The nanobody (VHH) in this report covers a patch of gamma-glutamylcyclotransferase from Planctomycetota where two helical stretches meet several loops. The middle of the patch is greasy, lined with leucine, isoleucine and alanine side chains. Around it lie charged residues, with glutamates on one side and arginines close by. The target sequence used may be a single domain of the protein. All structures and binding outcomes here were computed, not measured, and any of them could be mistaken.

Target sequence: MKPLLAVYGLLRRGERLSGILRESRLLETTTLPGFDLYDLGDYPAAVPGTGGITVEVYELPGDSLLALLDEAEGVHEVPPLYRRERVGEWHLYLYARPLVGSPRIPSGDWLA
Starting nanobody sequence: EVQLVESGGGLVQAGGSLRLSCVASGITISGNLLAWYRQPPGNERDWVATILSGATFYADSVKGRFTVSRDNAKNTLYLQMNSLEPEDTATYYCWDKRYFIWGQGTLVTVSS

Predicted starting complex, target first:
Amino acid sequence: MKPLLAVYGLLRRGERLSGILRESRLLETTTLPGFDLYDLGDYPAAVPGTGGITVEVYELPGDSLLALLDEAEGVHEVPPLYRRERVGEWHLYLYARPLVGSPRIPSGDWLA
Amino acid sequence: EVQLVESGGGLVQAGGSLRLSCVASGITISGNLLAWYRQPPGNERDWVATILSGATFYADSVKGRFTVSRDNAKNTLYLQMNSLEPEDTATYYCWDKRYFIWGQGTLVTVSS
Repeated sequence: MKPLLAVYGLLRRGERLSGILRESRLLETTTLPGFDLYDLGDYPAAVPGTGGITVEVYELPGDSLLALLDEAEGVHEVPPLYRRERVGEWHLYLYARPLVGSPRIPSGDWLA
Repeated sequence: EVQLVESGGGLVQAGGSLRLSCVASGITISGNLLAWYRQPPGNERDWVATILSGATFYADSVKGRFTVSRDNAKNTLYLQMNSLEPEDTATYYCWDKRYFIWGQGTLVTVSS
């Protein structure tokens, strides 16, 4: 089964890293409940919470791309920059460092 | 001080080739997501190519003509540009995702 990835930041269409997903298939854009979004300036941070975040869900061509995205998202740093979690059938990158003073994005939508 | 410095731009006839270099100082680029962007005169900055862990990604307009690579020993990112067209005329920038830094750019002009 091809992996499914929900993205909310720089991997979204038109954003700086979207080129990595050029061979992936956009399935839907929707609100994912249970997360809050924060503005880190250059990129956003999603963490568990009571709000919702706007995500684009992509079907990736395979697990090798997911491994590359782990590198791009700093999953293996010490401490990790992001952790990759499963939300239902979707993979999601959640911010793994402190949110020191970062403002919440009330809409939950990085592009809004 | 952390810097990316592009070089290798110039005037070239259509059908020609150029190799751009982006030398990093103050950081090690090994393992980082690196990208080339270009800004045509009077236009917005467009994505050209990305390299991460040996995997490469290209904009449709340059696929098959441009090759991104890096030499970790020289701390340098390259863009080999073949079969150049007048539409490739732009200032070319390198970008490092880890440090969120741009170079100052190198101008490529392709004449007919």

Residues are numbered sequentially along each chain as shown, not by an antibody numbering scheme.

On the target, Leu17, Ile20, Leu65, Leu68 and Ala72 form the greasy center. Glu71, Glu73 and Glu77 supply negative charge, Arg16 and Arg22 supply positive charge, and Leu10, Asp42 and Tyr43 lie in loops at the edge. In the starting model, the binder's Leu33 (CDR1), Leu52, Ala55 and Phe57 (CDR2) covered the greasy center. In CDR3, Trp95 packed on Arg16 and Leu17, Lys97 on Leu17, and Phe100 on Leu10, Asp42 and Tyr43, while Arg98 formed a salt bridge with Glu77. From the framework, Tyr37, Trp47 and Trp102 packed around Arg16, Gly19 and Arg22, Asp60 paired with Arg22, and Lys63 paired with Glu23.

## Step 1: L52I

This CDR2 substitution exchanged one greasy side chain for another of equal size but different branching. It is predicted to bind more tightly than the starting design, and Ile52 entered the running best. Leu52 had packed on the target's Leu68, Glu71 and Ala72; Ile52 kept Leu68 and Ala72 but gave up Glu71. Elsewhere, the binder's Leu33 gained contact with Ala72, Thr50 reached Ile20, and Lys97 formed a salt bridge with Glu73. That new pairing of opposite charges may account for part of the gain.

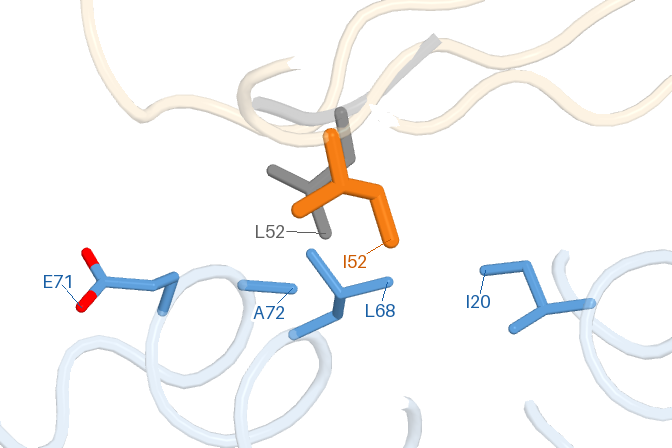
L52I in CDR2, with the old side chain in gray, the new one in orange, and the target's Ile20, Leu68, Glu71 and Ala72 in blue. Dashes in these pictures mark polar contacts in a single prediction; the discussion ignores those that don't recur across predictions.

## Step 2: R98K

The substitution kept a positive charge in CDR3 on a different side chain. It is predicted to be neutral, so the running best kept Arg98. That arginine formed a salt bridge with the target's Glu77 and packed on Leu81, but it also sat close to Arg97, which carries the same charge. Lys98 made only light contact with Glu77. Losing the salt bridge may have been offset by easing the repulsion from Arg97. Among the neighbors, Ile52 gained contact with Ile20 while Thr50 lost it.

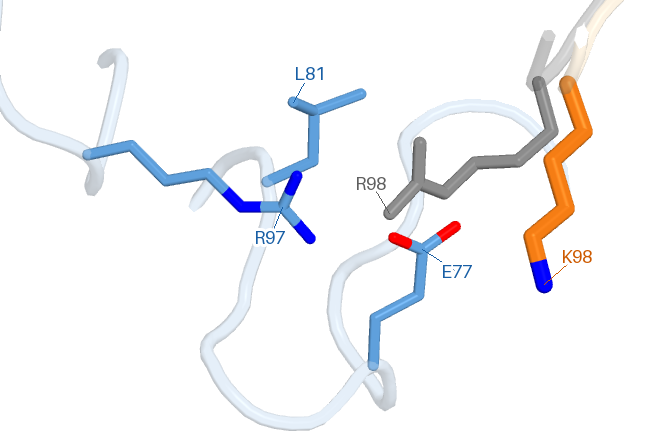
R98K in CDR3, shown with the target's Glu77, Leu81 and Arg97.

## Step 3: F100R

Here a CDR3 aromatic ring gave way to a long, positively charged chain. Predicted affinity decreases, and Phe100 was retained. The phenylalanine had packed on the target's Arg16, Asp42 and Tyr43. The arginine side chain hydrogen-bonded to the backbone of Leu40 and still touched Leu40, Asp42 and Tyr43, but contact with Arg16 was gone. Trp95 gained contacts with Leu10 and Tyr43 and a hydrogen bond to Asp42, whereas Thr50, Phe57 and Arg98 lost contacts with Ile20, Leu65 and Leu81, respectively. The new polar contacts apparently did not make up for the lost ring.

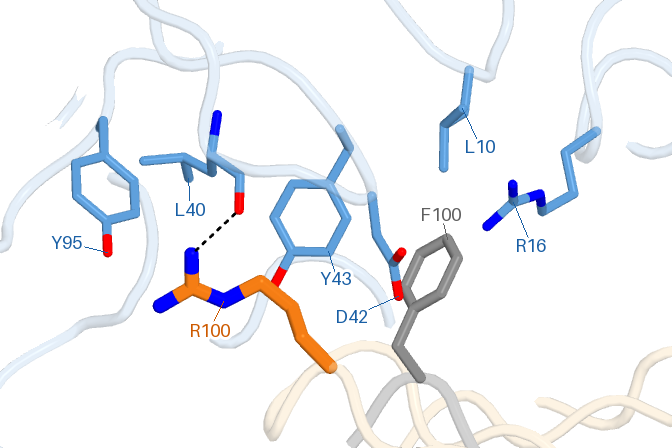
F100R in CDR3, shown with the target's Leu10, Arg16, Leu40, Asp42, Tyr43 and Tyr95.

## Step 4: L33V + K97M

One substitution shortened a greasy CDR1 side chain, and the other replaced a charged CDR3 side chain with an uncharged one. Together they are predicted to bind much more weakly, and neither was kept. Leu33 had packed on the target's Leu17 and Ala72; the smaller Val33 held only Ala72. Met97 still packed on Leu17, as Lys97 had, but could not form the salt bridge with Glu73. Phe100 also lost Tyr43, while Ile52 gained Ile20. The lost charge pairing is a plausible contributor, though the pair does not show which substitution mattered more.

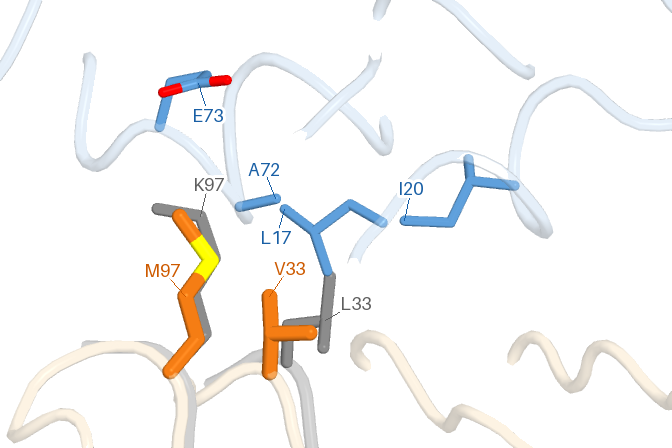
L33V and K97M, shown with the target's Leu17, Ile20, Ala72 and Glu73.

## Step 5: G31D + S53G

This pair put a negative charge in CDR1 and removed a small polar side chain from CDR2. The combination is predicted to be deleterious, so Gly31 and Ser53 remained. Gly31 had made slight contact with the target's Glu71; Asp31 placed a second negative charge near that glutamate. Ser53 had lightly touched Leu68 and Glu71, and Gly53 made no lasting contact. Repulsion between Asp31 and Glu71 is a likely factor, but the two changes were not separated.

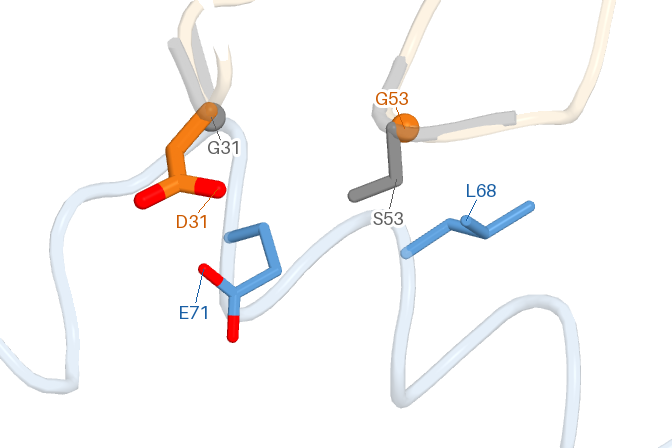
G31D and S53G, shown with the target's Leu68 and Glu71.

## Step 6: F57W

A larger aromatic side chain replaced phenylalanine in CDR2. Binding is predicted to be essentially unchanged, and Phe57 stayed in the running best. Phe57 packed on the target's Ile20 and Leu65. Trp57 kept both, added Leu68, and its side chain hydrogen-bonded to the backbone of Ile20. The contacts do not explain why these additions brought no predicted gain.

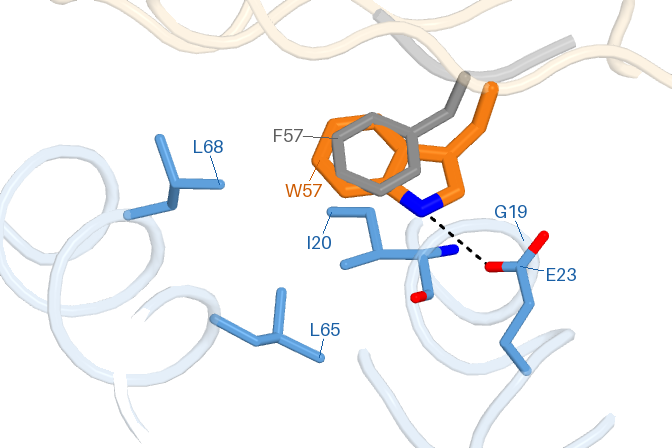
F57W in CDR2, shown with the target's Gly19, Ile20, Glu23, Leu65 and Leu68.

## Step 7: G31R + S53L

The same two positions changed again, this time to a positively charged side chain in CDR1 and a greasy one in CDR2. The pair is predicted to be beneficial, and both Arg31 and Leu53 joined the running best. Where Gly31 had barely met the target's Glu71, Arg31 packed on it and formed a salt bridge. Leu53 packed on Leu68 and Glu71, which Ser53 had only grazed. Opposite charge at position 31 and added greasy surface at position 53 both suit their surroundings, but this step cannot divide the credit.

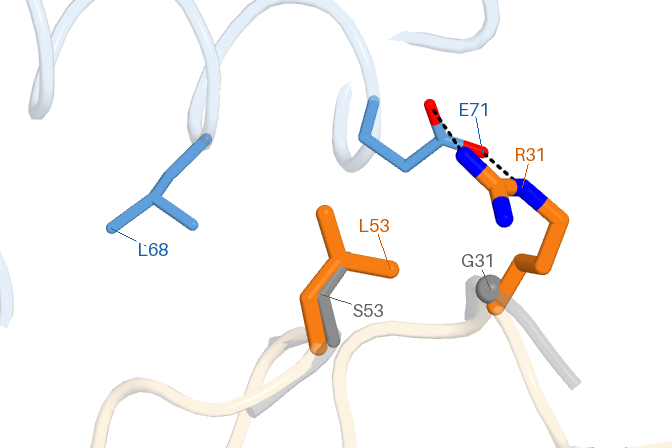
G31R and S53L, shown with the target's Leu68 and Glu71.

## Step 8: F57M + R98K

A flexible, non-aromatic side chain in CDR2 was combined with the lysine already tried in CDR3. The double substitution is predicted to bind more weakly, and the running best was unchanged. Phe57 had packed on the target's Ile20 and Leu68, and Met57 held only Ile20. Lys98 preserved the salt bridge with Glu77 but lost the packing on Leu81. Lys97 gained Ala72 and Phe100 gained Leu10. Since R98K alone had been predicted neutral in an earlier background, the loss of the ring at position 57 is the likelier cause, though F57M was not tested alone.

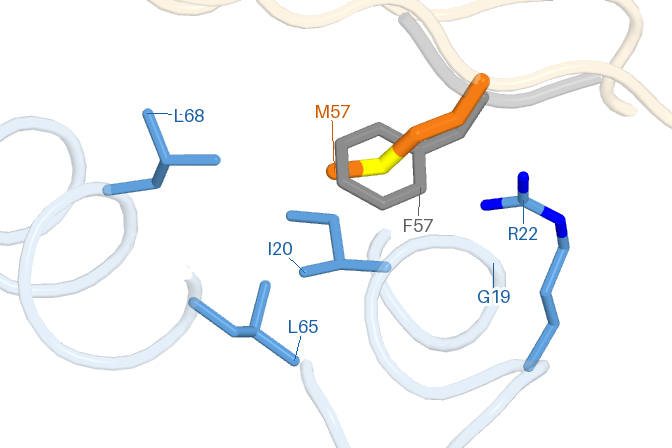
F57M in CDR2, shown with the target's Gly19, Ile20, Arg22, Leu65 and Leu68.

## Step 9: A55G

This CDR2 substitution removed a single methyl group. Predicted affinity decreases sharply, and Ala55 was kept. Ala55 had packed on the target's Leu68. With Gly55, the modelling did not settle on a placement of the binder that could be trusted, so new contacts cannot be compared with old. Glycine offers no side chain to cover Leu68 and makes a loop more flexible; either could be involved.

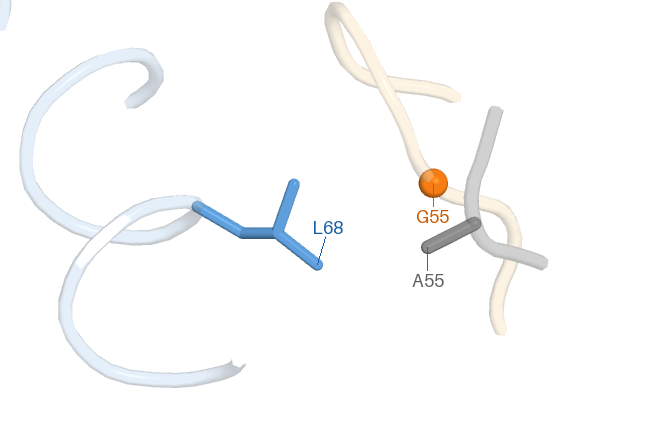
A55G in CDR2, shown with the target's Leu68.

## Step 10: R31Y + R98Y

Two arginines, one in CDR1 and one in CDR3, were replaced by tyrosines. The result is predicted to bind far more weakly, so both arginines stayed. Arg31 had formed a salt bridge with the target's Glu71, but Tyr31 found no stable partner. Arg98 had paired with Glu77 and packed on Leu81; Tyr98 instead packed on Ala72, its side chain hydrogen-bonding to the backbone of Glu71. Ile52 exchanged Glu71 for Ile20, and Phe100 gained Leu10. Losing two opposite-charge pairings at once probably hurt, although their separate costs are unknown.

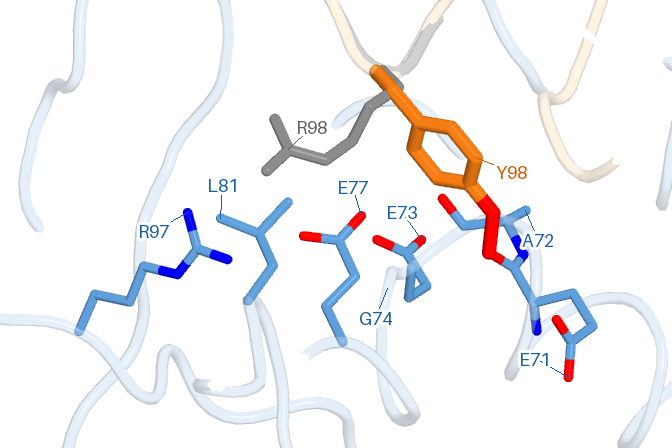
R98Y in CDR3, shown with the target's Glu71, Ala72, Glu73, Gly74, Glu77, Leu81 and Arg97.

## Step 11: F100G

The CDR3 phenylalanine was cut back to no side chain at all. The substitution is predicted to be deleterious, and Phe100 was retained. Its packing on the target's Arg16, Asp42 and Tyr43 shrank to a faint touch on Asp42, and Ile52 lost Glu71. As with F100R, the aromatic ring was lost, which probably explains at least part of the weakening.

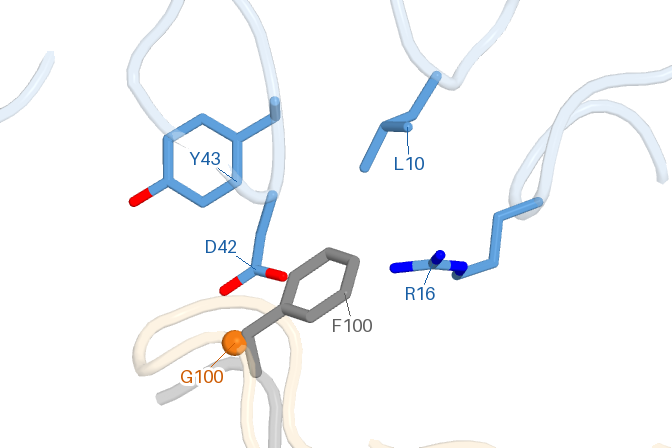
F100G in CDR3, shown with the target's Leu10, Arg16, Asp42 and Tyr43.

## Step 12: L53Y + Y58L

In CDR2, a greasy side chain became a larger aromatic one bearing a hydroxyl, while a nearby tyrosine became leucine. This pair is predicted to bind much more weakly, and neither change was carried forward. Leu53 had packed on the target's Leu68 and Glu71, whereas Tyr53 only brushed Leu68. The backbone of Tyr58 had hydrogen-bonded to Arg22; Leu58 kept just a light contact there. Ile52 swapped Glu71 for Ala72. Tyrosine's bulk may fit poorly at position 53, but the two changes cannot be told apart.

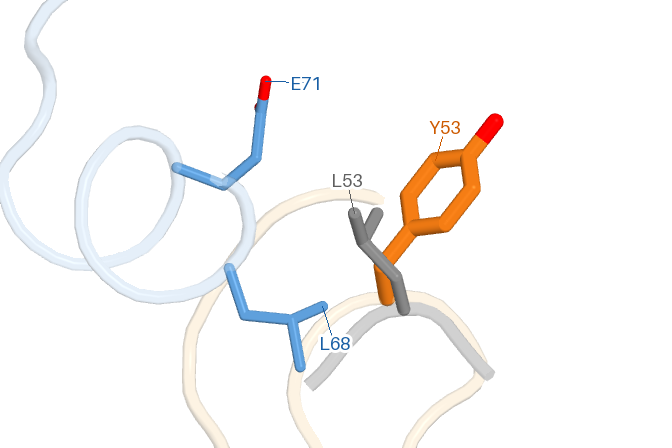
L53Y in CDR2, shown with the target's Leu68 and Glu71.

## Step 13: L53F + F100R

A greasy aromatic side chain was placed at position 53, together with the arginine tried before at position 100. Predicted affinity decreases by a large margin, leaving the running best as it was. Phe53 packed on the target's Glu71 but lost Leu68. Arg100 again hydrogen-bonded through its side chain to the backbone of Leu40, touched Asp42 and Tyr43, and lost Arg16. Lys97 gave up its side-chain hydrogen bond to the backbone of Ala72, while its own backbone bonded to Tyr43. Ile52 gained Ala72, Trp95 hydrogen-bonded to Asp42, and Arg98 lost Leu81. F100R had already been predicted to weaken binding alone, so the share due to Phe53 is uncertain.

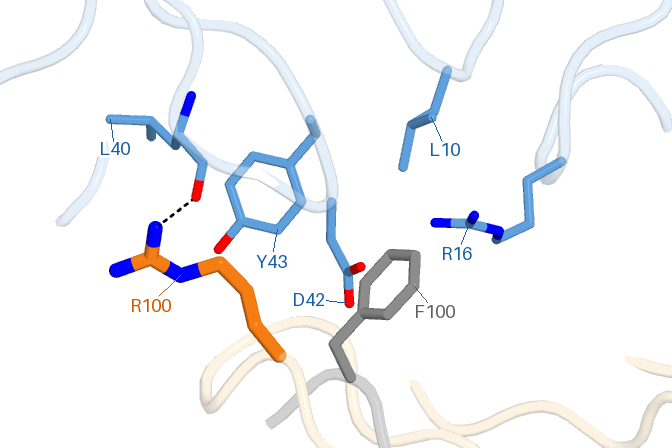
F100R in CDR3, shown with the target's Leu10, Arg16, Leu40, Asp42 and Tyr43.

## Step 14: R31G

This substitution returned position 31 to its original glycine while leaving Leu53 in place. It is predicted to bind more weakly, so Arg31 stayed. The salt bridge and packing on the target's Glu71 dwindled to a slight contact, and Arg98 lost Leu81. With only one residue changed, the result supports a favorable role for Arg31 itself, most simply through its charge pairing with Glu71.

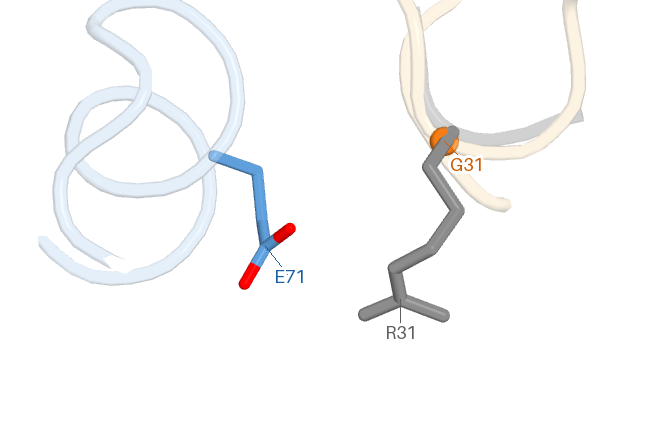
R31G in CDR1, shown with the target's Glu71.

## Step 15: G54D + K97Y

A negative charge was added in CDR2, and a CDR3 lysine became tyrosine. Together they are predicted to bind more tightly, and Asp54 and Tyr97 were carried forward. Neither Gly54 nor Asp54 made a lasting contact with the target. Lys97 had packed on Leu17, hydrogen-bonded to the backbone of Ala72 and paired with Glu73. Tyr97 gave up that salt bridge but packed on Leu10, Leu17, Ala72 and Glu73, and hydrogen-bonded to Glu73. Phe100 gained Leu10, and Ile52 lost Glu71. A side chain both aromatic and polar seems suited to this mixed site, though an indirect effect of Asp54 cannot be excluded.

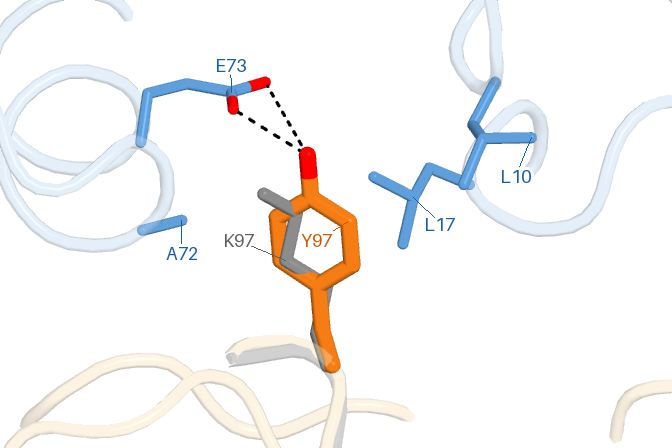
K97Y in CDR3, shown with the target's Leu10, Leu17, Ala72 and Glu73.

## Step 16: T50G + Y97F

One substitution removed a CDR2 side chain, and the other took only the hydroxyl from Tyr97. The pair is predicted to be strongly deleterious, and Thr50 and Tyr97 were kept. Thr50 had packed on the target's Ile20, but Gly50 made no stable contact. Phe97 still packed on Leu10, Leu17 and Ala72, yet lost both its packing on Glu73 and its hydrogen bond there. Arg31 also lost packing on Glu71, and Leu53 lost Leu68. The missing hydroxyl may matter, but the loss of Thr50 is mixed in with it.

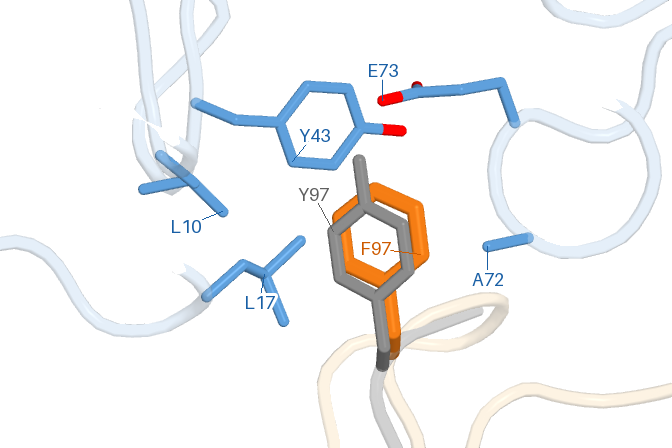
Y97F in CDR3, shown with the target's Leu10, Leu17, Tyr43, Ala72 and Glu73.

## Overall best design

The overall best was the design from step 15, which carries L52I + G31R + S53L + G54D + K97Y. It is predicted to bind far more tightly than the starting design.

Final nanobody sequence: EVQLVESGGGLVQAGGSLRLSCVASGITISRNLLAWYRQPPGNERDWVATIILDATFYADSVKGRFTVSRDNAKNTLYLQMNSLEPEDTATYYCWDYRYFIWGQGTLVTVSS

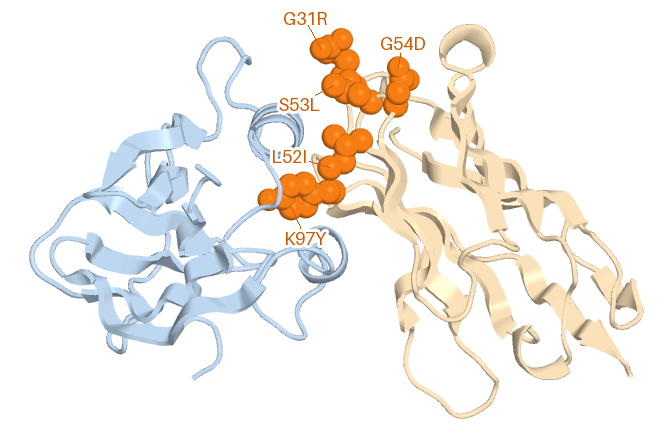
The whole final complex, with the target in pale blue, the binder in pale orange, and the side chains that differ from the start as orange spheres.

## What this target wants from a binder

The predictions favor a greasy CDR2 surface over the target's Ile20, Leu65 and Leu68. Isoleucine is favored over leucine at position 52, and alanine over glycine at 55. At 57, phenylalanine and tryptophan were predicted equivalent; methionine did worse, but only alongside R98K. Leucine looks best at 53, with the caveat that every change there came with another. Thr50 and Leu33 also appear worth keeping, on similarly paired evidence.

Around that center, charge should complement the target. Arginine at 31 suits Glu71, as its reversal to glycine indicates, and the predictions give no support for aspartate there. A positive side chain at 98 suits Glu77: lysine alone was neutral, whereas tyrosine appeared only in a much weaker pair.

In CDR3, phenylalanine at 100 is favored beside Arg16, Asp42 and Tyr43, since arginine and glycine each weakened predicted binding when tested alone. Position 97 seems to want a side chain that covers Leu17 and also offers Glu73 a polar or charged partner. Tyrosine did this best, while methionine and phenylalanine, which cannot, appeared only in much weaker pairs.

The things to avoid are negative charge near Glu71, glycine at contact positions, and trading the ring at 100 for polar reach. Tyr37, Trp47, Asp60, Trp95 and Trp102 also contact the target in the final model, but they were never varied, so their importance remains untested.